Mutations in an antibody Fv modelled against an FmdB family regulatory protein

The site on this target, an FmdB family regulatory protein from Pseudomonadota, posed a problem of mixed chemistry. Short strands carrying hydrophobic and basic side chains lay beside loops containing cysteine, proline, glycine and polar residues. A binder had to cover the nonpolar patches without leaving buried polar groups short of hydrogen-bond partners. All structures and binding outcomes described here came from computation, and none was measured experimentally.

Target sequence: MTQFLHNFVCFDCQISFKRPATSNSATGSAHLPESELAHNCPNCGHKMAFMGRNFATPSKADNSAWLAAKCLWEAGFRYSGSGYHSDPRLPRTKQEAAAFVEQNPKHAQRIGQPSNWSKYA

Starting Fv: VH: EVQLQQSGAELVRPGALVKLSCKASGFSLSKKRTHWVKQRPEQGLELIGWIVPKYDRIIYDPKFQDKASITADTSSNTAYLQLSSLTSEDTAVYYCARTGDLSLAYWGQGTTLTVSS VL: DIKMTQSPSSMSASLGESVTITCKASRDIYNLLSWYQQKPWKSPKTLIYYADNLADGVPSRFSGSGSGQDYSLTISSLESDDTATYYCLQADSDLFTFGSGTKLELK

This is the structural model for those sequences.
Amino acid sequence: MTQFLHNFVCFDCQISFKRPATSNSATGSAHLPESELAHNCPNCGHKMAFMGRNFATPSKADNSAWLAAKCLWEAGFRYSGSGYHSDPRLPRTKQEAAAFVEQNPKHAQRIGQPSNWSKYA
Amino acid sequence: EVQLQQSGAELVRPGALVKLSCKASGFSLSKKRTHWVKQRPEQGLELIGWIVPKYDRIIYDPKFQDKASITADTSSNTAYLQLSSLTSEDTAVYYCARTGDLSLAYWGQGTTLTVSS
Amino acid sequence: DIKMTQSPSSMSASLGESVTITCKASRDIYNLLSWYQQKPWKSPKTLIYYADNLADGVPSRFSGSGSGQDYSLTISSLESDDTATYYCLQADSDLFTFGSGTKLELK
């Protein structure tokens, strides 16, 4: 009974926890673009965003890092797997994130469906 | 400072109806899960249900679905628990609590309800 | 519904000792477990969240551990102020479930 756990976040509450992303535990994947399973925020009940296995949760007080993560997630970036060696690392500040999205339309980690957090319920 | 201030103790007769209140300060109830928790004398804690006013989302434990009604008034930043058809089994302390950090991090002081024939 | 089996139901211990309280969930709850301390006539206070994270202002002699279905609260270097009832809570389902509680008395 071994399952890979992935990071899910609530951008409104700036919290994260690890949950399964697939119902089939025998074939856990670090390269998932989206979760097969839905999880709700225990704080506010908003549907949680699937970030991927490699997401490093910012501290709750680091608003710039959380806004950066939200911007990247909305653009379709997932912390699943790794980029190509030539791909730049995903930014950790709000100021860097918007330009990064424009400059990296074909990034190897840009594997998820673009979304809008305010409508993602 | 986050606070939940609950209404005062109630002494009521069987069959009556009571409405308990939980006023929030230091945050808005609108986008937060406010929980109601029951604790009978010398007993453990039981979840009754919770509400998120902005999303009109109210969830009850099935055990309380015909007993409890949870509402909120965002203009007064107050959540309510209404209990109907009261019996001695409803004699308890009732807490409101708000989540934080994947736990029930903020608690009201509790309201004692005594149902006495 | 997720059942939480908490043990023991009560215990006595001496100042300076360590005690361990356990909770077992009826299924995997993916570390969505918290621990609470409740003193008589007081509301519960969070000690531990997400299985092993210490809540703000809680002494480090409180610690949580576990995963899957099995979780523990350890209180080391017991003080008289630790006389209380302790509860676990799962937050993996929309309907949170408390353990039945453990009453701890200091000799």
């Amino acid at each position: 009974m071994t399952q890979f756990l992935h990071n899910f976040v609530c951008f409104d509450c700036q919290i994260s926890f690890k949950r399964p992303a697939t119902s089939n535990s025998a074939t856990g994947s670090a390269h998932l673009p989206e979760s097969e399973l839905a999880h709700n925020c225990p704080n506010c009940g908003h549907k949680m965003a699937f970030m991927g296995r490699n997401f490093a949760t910012p501290s709750k007080a680091d608003n710039s890092a959380w806004l950066a993560a939200k911007c990247l997630w909305e653009a379709g970036f997932r912390y699943s797997g790794s980029g190509y060696h030539s791909d730049p690392r995903l930014p950790r500040t709000k100021q860097e994130a918007a330009a990064f999205v424009e400059q990296n339309p074909k990034h190897a980690q840009r594997i998820g469906q673009p979304s809008n957090w305010s409508k993602y319920a | 400072e986050v606070q939940l201030q609950q209404s005062g103790a109630e002494l009521v007769r069987p069959g009556a109806l009571v409405k308990l209140s939980c006023k929030a300060s230091g945050f808005s109830l609108s986008k937060k899960r406010t929980h109601w928790v029951k604790q009978r004398p010398e007993q453990g804690l039981e979840l009754i249900g919770w509400i998120v006013p902005k999303y009109d989302r109210i969830i009850y434990d099935p055990k309380f679905q015909d007993k409890a009604s949870i509402t909120a008034d965002t203009s007064s930043n107050t959540a309510y628990l209404q209990l109907s058809s009261l019996t001695s089994e409803d004699t308890a302390v009732y807490y409101c609590a708000r989540t934080g950090d994947l736990s029930l991090a903020y608690w009201g002081q509790g309201t004692t309800l005594t149902v006495s024939s | 519904d997720i059942k939480m089996t908490q043990s023991p139901s009560s215990m006595s211990a001496s100042l300076g000792e360590s005690v361990t309280i356990t909770c077992k969930a009826s299924r995997d709850i993916y570390n969505l477990l918290s621990w609470y301390q409740q003193k008589p006539w007081k509301s519960p206070k969070t000690l531990i969240y997400y299985a092993d994270n210490l809540a703000d202002g809680v002494p480090s002699r409180f610690s949580g551990s576990g995963s899957g279905q099995d979780y523990s609260l350890t209180i080391s270097s017991l003080e008289s102020d630790d006389t209380a009832t302790y509860y676990c809570l799962q937050a993996d389902s929309d309907l949170f479930t408390f353990g039945s509680g453990t009453k701890l008395e200091l000799k």

Binder residues are marked HC (heavy chain) or LC (light chain), and unmarked residues belong to the target. Numbering runs sequentially along each chain rather than following an antibody scheme. Each step was made on the best design so far and compared with it.

Step 1. HC Y55F + LC F96Y removed a hydroxyl from one aromatic ring and added one to another. HC Tyr55, in CDR-H2, had only grazed Asp12, Cys44 and His46, while LC Phe96, in CDR-L3, had rested against Pro42. The pair was computed to be unfavorable and was dropped. The complex could not be modelled reliably. Losing a polar group near Asp12 or adding one beside Pro42 might have been costly, but the two effects could not be separated.

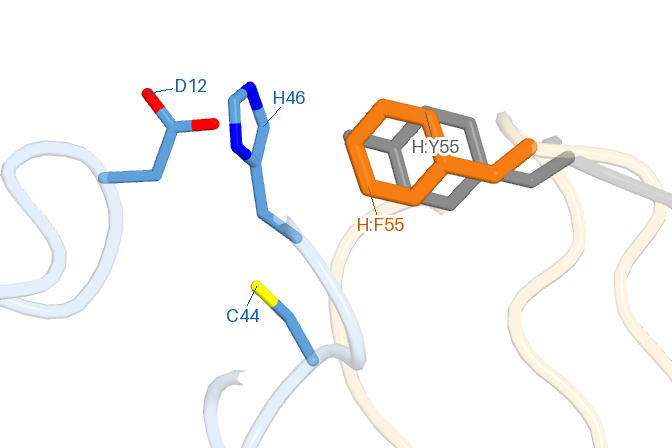
HC Y55F is shown near Asp12, Cys44 and His46, with the old side chain in gray, the new one in orange and target residues in blue. Dashes in these pictures mark polar contacts in a single prediction; some don't hold up in repeat predictions, and the text doesn't count them.

Step 2. HC R33Q altered a CDR-H1 arginine that had hydrogen-bonded to the backbone of Cys41 and Pro42, lain along Pro42, Asn43 and Cys44, and shared a main-chain hydrogen bond with Asn43. Predicted affinity fell, so the arginine stayed. No dependable binding geometry emerged. Glutamine, being shorter and having fewer donors, probably could not serve the same backbone carbonyls.

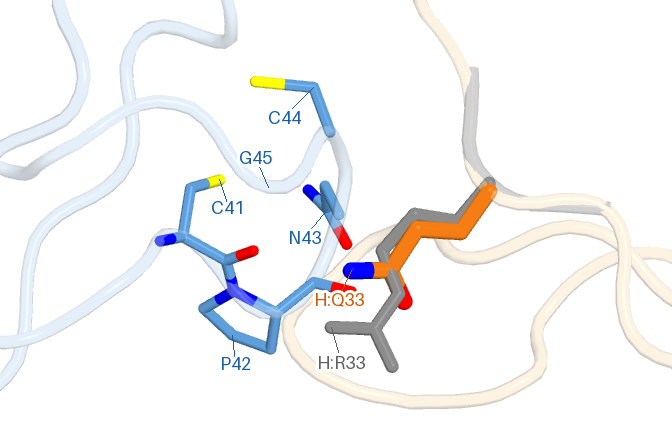
HC R33Q is overlaid on the earlier design's pose, beside the target segment from Cys41 to Gly45.

Step 3. HC T99N replaced a CDR-H3 threonine that had touched Asn43 and hydrogen-bonded to its backbone. The variant scored below the starting design and was set aside. Its placement on the target was uncertain. An amide holds its polar atoms farther out than a threonine hydroxyl does, which may have spoiled a closely spaced hydrogen bond.

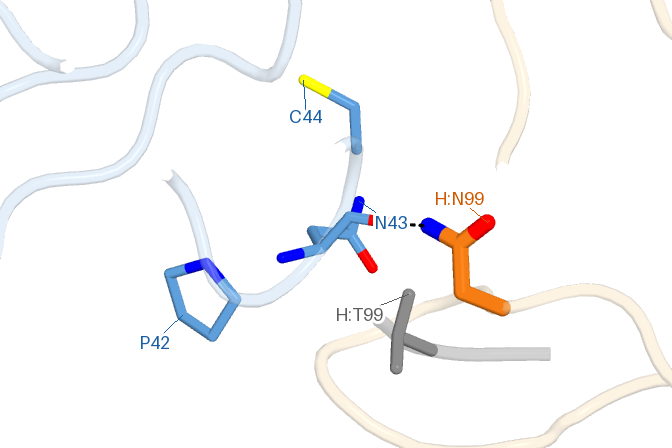
HC T99N is shown with Pro42, Asn43 and Cys44.

Step 4. LC L32W put the largest aromatic side chain in place of a CDR-L1 leucine that had leaned against Phe17. The predicted effect was negative, and the leucine was kept. The model did not settle on a trustworthy arrangement, possibly because the indole needed more room than was available beside Phe17.

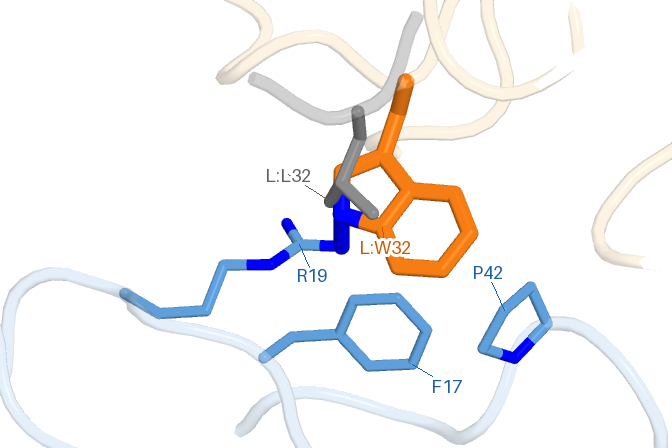
LC L32W is shown with Phe17, Arg19 and Pro42.

Step 5. LC L32Y placed a smaller aromatic ring at the same Phe17 contact. This mutation also scored below the starting design and was discarded. Again the complex was poorly defined. Although aromatic rings often pair well, the two results suggested that this space suited the shape of leucine better than a flat ring.

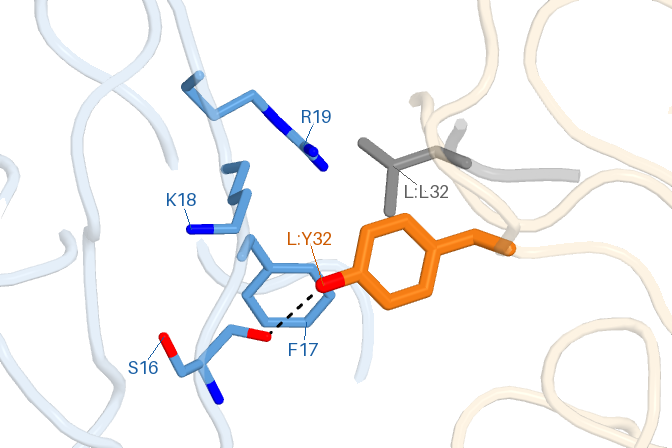
LC L32Y is shown beside Ser16, Phe17, Lys18 and Arg19.

Step 6. LC F96V shrank the CDR-L3 side chain that had rested against Pro42. Predicted affinity rose, and the variant became the best design so far. LC Val96 had no persistent contact with the target, but nearby LC Asp94 gained a hydrogen bond to Asn40. HC Arg33 lost its bond to the Pro42 backbone, and HC Leu102 lost contact with Ile15. The benefit therefore seemed indirect, with the smaller residue perhaps letting CDR-L3 settle closer to Asn40.

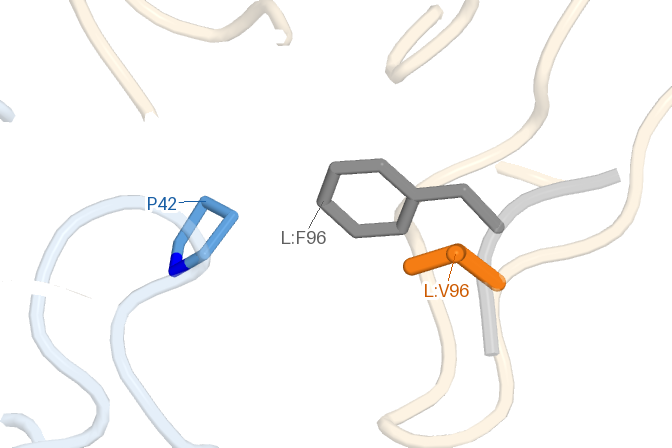
LC F96V is shown with Pro42.

Step 7. LC L32I exchanged the leucine against Phe17 for its β-branched isomer. The change was computed to be unfavorable and was not retained. LC Ile32 touched both Phe17 and Pro42, but LC Tyr30 lost its contact with Leu5. Moving the branch may have disturbed the seating of CDR-L1. As isoleucine and leucine are equal in size, bulk alone could not explain the preference at this position.

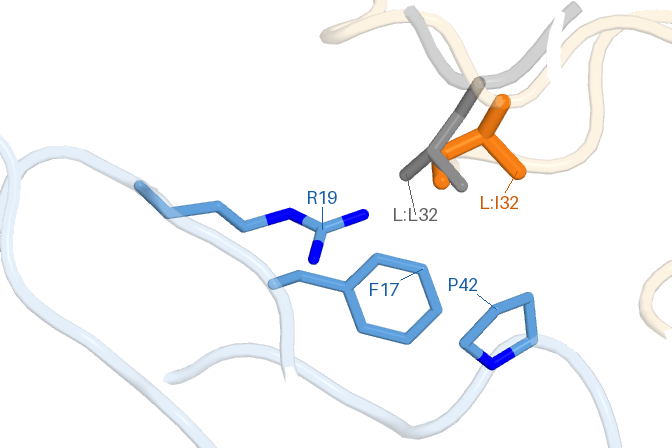
LC L32I is shown with Phe17, Arg19 and Pro42.

Step 8. LC D92Y replaced a CDR-L3 aspartate that had formed a salt bridge with Arg19. Predicted affinity rose sharply, and the mutation was carried forward. LC Tyr92 lay against Arg19 and hydrogen-bonded to it through its own backbone. HC Arg33 recovered its bond to the Pro42 backbone, and both it and HC Tyr55 gained contact with Gly45. Two hydrogen bonds were lost, the main-chain one between HC Arg33 and Asn43 and one between HC Tyr55 and Asp12. An exposed salt bridge competes with water and can be worth little, so covering the long arginine side chain with a ring plausibly contributed more.

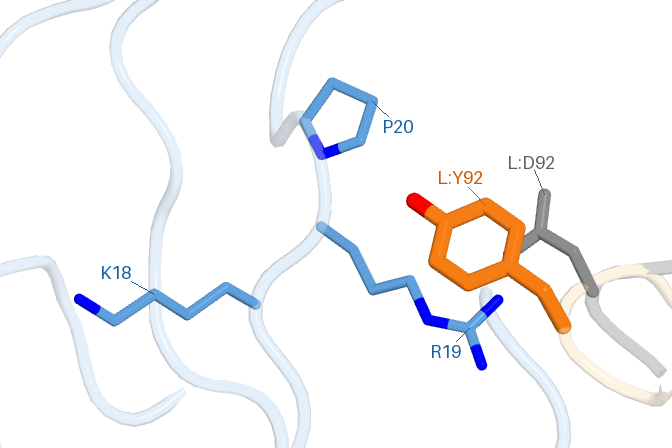
LC D92Y is shown with Lys18, Arg19 and Pro20.

Step 9. HC K32L removed the charge from a CDR-H1 residue that had made only marginal contact with Cys44. The predicted effect was strongly negative, and the lysine remained. HC Leu32 fitted against Cys44, and HC Tyr55 regained its bond to Asp12. However, HC Arg33 lost its bond to the Pro42 backbone, HC Tyr55 left Gly45, and HC Arg57 lost its packing with Asn40. In this background, the new contact may have come at the expense of the wider hold on the loop.

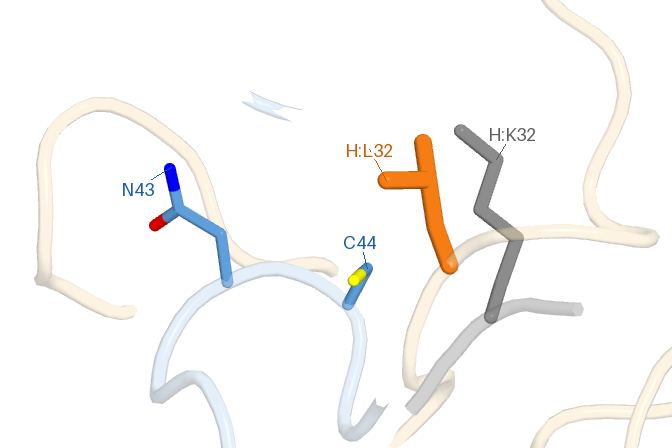
HC K32L is shown with Asn43 and Cys44.

Step 10. HC R57K swapped one basic residue for another in CDR-H2. The arginine had lain against Asn40 and hydrogen-bonded to it and to the backbone of Gly45 and Ala121. The variant scored above the best design so far and took its place. HC Lys57 kept all of these contacts, and HC Tyr55 recovered its hydrogen bond to Asp12. The slimmer side chain may have eased that adjustment, although its own contacts did not explain the gain.

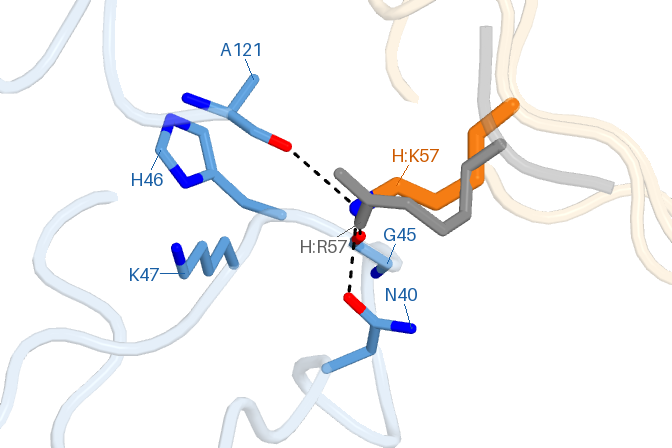
HC R57K is shown with Asn40, Gly45, His46, Lys47 and Ala121.

Step 11. HC V52T + HC L102N made two hydrophobic positions polar with little change in size. HC Val52, in CDR-H2, had just brushed Cys44 and Gly45. HC Leu102, in CDR-H3, had contacted Phe17, Pro42 and Asn43, with a hydrogen bond from its backbone to Asn43. The pair was computed to be favorable, and both mutations were kept. HC Thr52 sat against Cys44 and hydrogen-bonded to its backbone. HC Asn102 gave up Pro42 but kept Phe17 and the backbone bond, and added a side-chain bond to Asn43. Elsewhere, HC Lys54 formed a salt bridge with Asp12, HC Lys32 reached Cys13, and HC Arg33 regained its main-chain bond with Asn43 while leaving Gly45. HC Lys57 lost its interactions with Asn40. Satisfying more of the loop's polar groups was the likely advantage, but neither mutation could be credited alone.

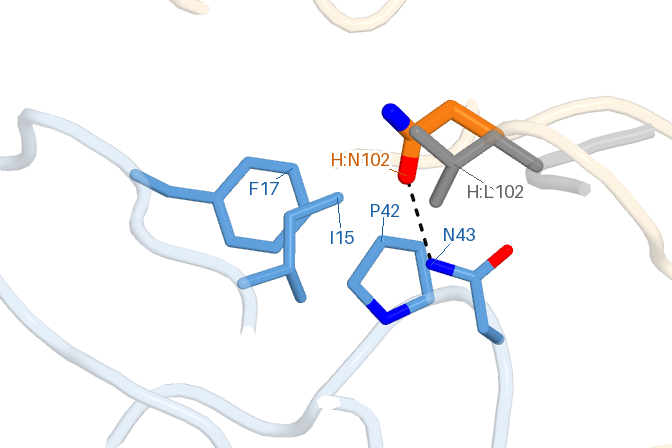
HC L102N is shown with Ile15, Phe17, Pro42 and Asn43.

Step 12. HC Y55I + LC Y30L replaced two tyrosines with aliphatic residues. HC Tyr55 had hydrogen-bonded to Asp12 and contacted Cys44 and His46, while LC Tyr30, in CDR-L1, had covered Leu5 and Pro20. Predicted affinity fell steeply, and both tyrosines were retained. No credible bound structure was obtained. Isoleucine could not have supplied the bond to Asp12, and leucine offered less flat surface for Pro20, so either change or both may have been responsible.

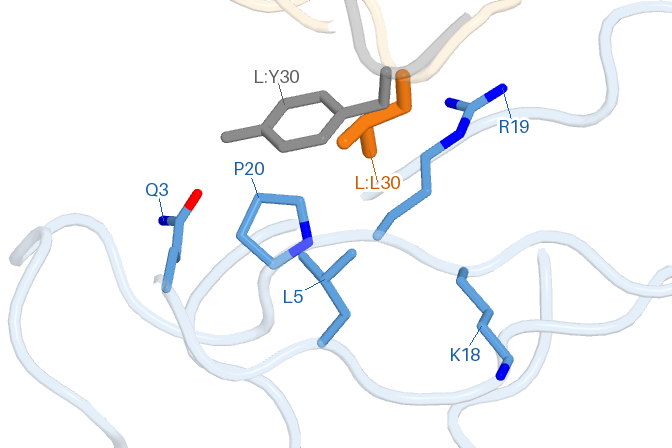
LC Y30L is superimposed on the earlier design's pose, with Gln3, Leu5, Lys18, Arg19 and Pro20.

Step 13. HC K32L was tried again, now that the lysine lay against Cys13 and Asn43. The predicted effect was essentially neutral, and the best design so far was unchanged. HC Leu32 touched Asn43 and Cys44, trading one cysteine contact for another without the wider losses of step 9. The mutations adopted in between may have steadied the interface, which would explain why the same substitution behaved so differently.

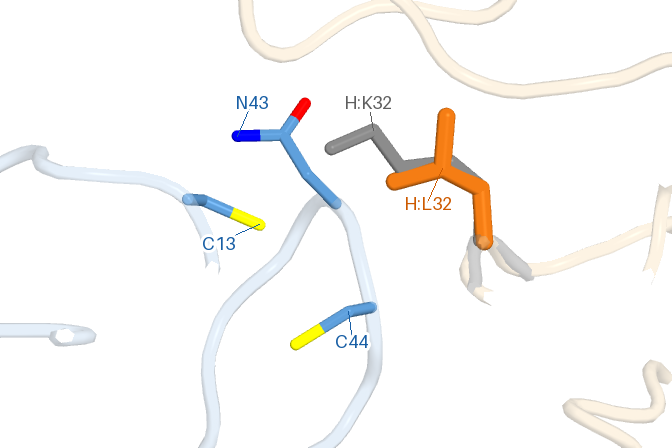
HC K32L is shown with Cys13, Asn43 and Cys44.

Step 14. HC T52A + LC Y30D changed the threonine that had touched Cys44 and bonded to its backbone, together with the tyrosine over Leu5 and Pro20. The variant scored far below the best design so far and was rejected. Its binding mode could not be established. Alanine lacked the hydroxyl, and aspartate brought a charge to a nonpolar patch. Both were plausible costs, but their shares were unknown.

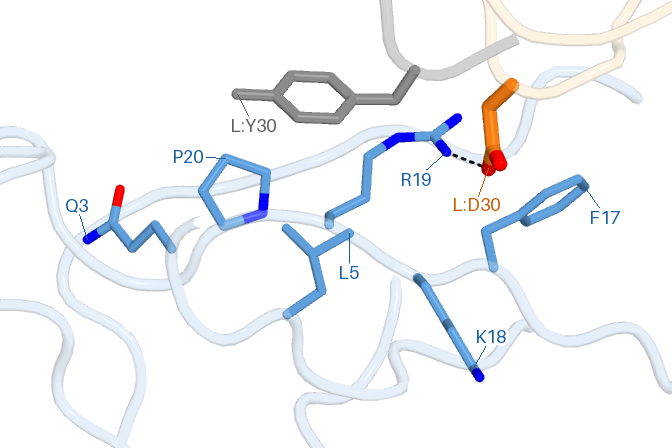
LC Y30D is shown with Gln3, Leu5 and the segment from Phe17 to Pro20.

The best design overall was that of step 11, carrying HC V52T + HC R57K + HC L102N and LC D92Y + LC F96V. Its predicted affinity was far above that of the starting Fv, and its interface was modelled with confidence.

Final Fv: VH: EVQLQQSGAELVRPGALVKLSCKASGFSLSKKRTHWVKQRPEQGLELIGWITPKYDKIIYDPKFQDKASITADTSSNTAYLQLSSLTSEDTAVYYCARTGDNSLAYWGQGTTLTVSS VL: DIKMTQSPSSMSASLGESVTITCKASRDIYNLLSWYQQKPWKSPKTLIYYADNLADGVPSRFSGSGSGQDYSLTISSLESDDTATYYCLQAYSDLVTFGSGTKLELK

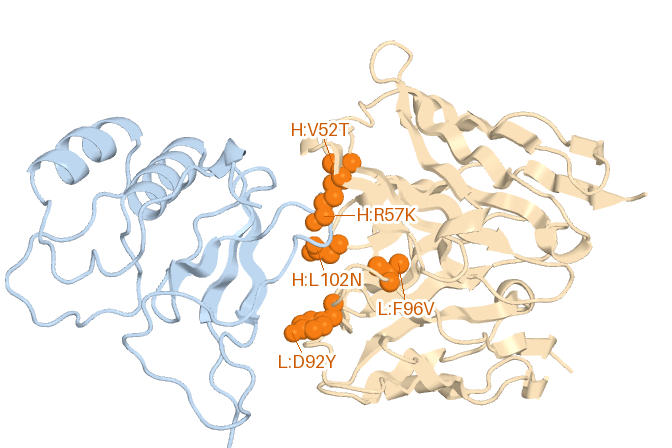
The final complex is shown with the target in pale blue, the binder in pale orange and side chains that differ from the start as orange spheres.

Taken together, the predictions favored a binder that met the loop from Asn40 to His46 with well-placed hydrogen bonds, many of them to its backbone. A long donor at HC Arg33 served Cys41 and Pro42, a short hydroxyl at HC Thr99 served Asn43, and HC Lys57 reached Gly45. The small polar residues HC Thr52 and HC Asn102, supported only as a pair, engaged Cys44 and Asn43. At the margins, HC Lys54 and HC Tyr55 met Asp12, and LC Asp94 met Asn40.

On the neighboring surface, the predictions favored shape-matched packing: leucine at LC 32 against Phe17, tyrosine rather than aspartate at LC 92 against Arg19, and tyrosine at LC 30 over Leu5 and Pro20. Valine was preferred to phenylalanine at LC 96. They argued against aromatic or β-branched replacements at LC 32 and against amides at HC 33 or HC 99, while leucine at HC 32 was neutral at best. Replacing LC Tyr30, HC Tyr55 or HC Thr52 also appeared risky, although that evidence came only from paired mutations.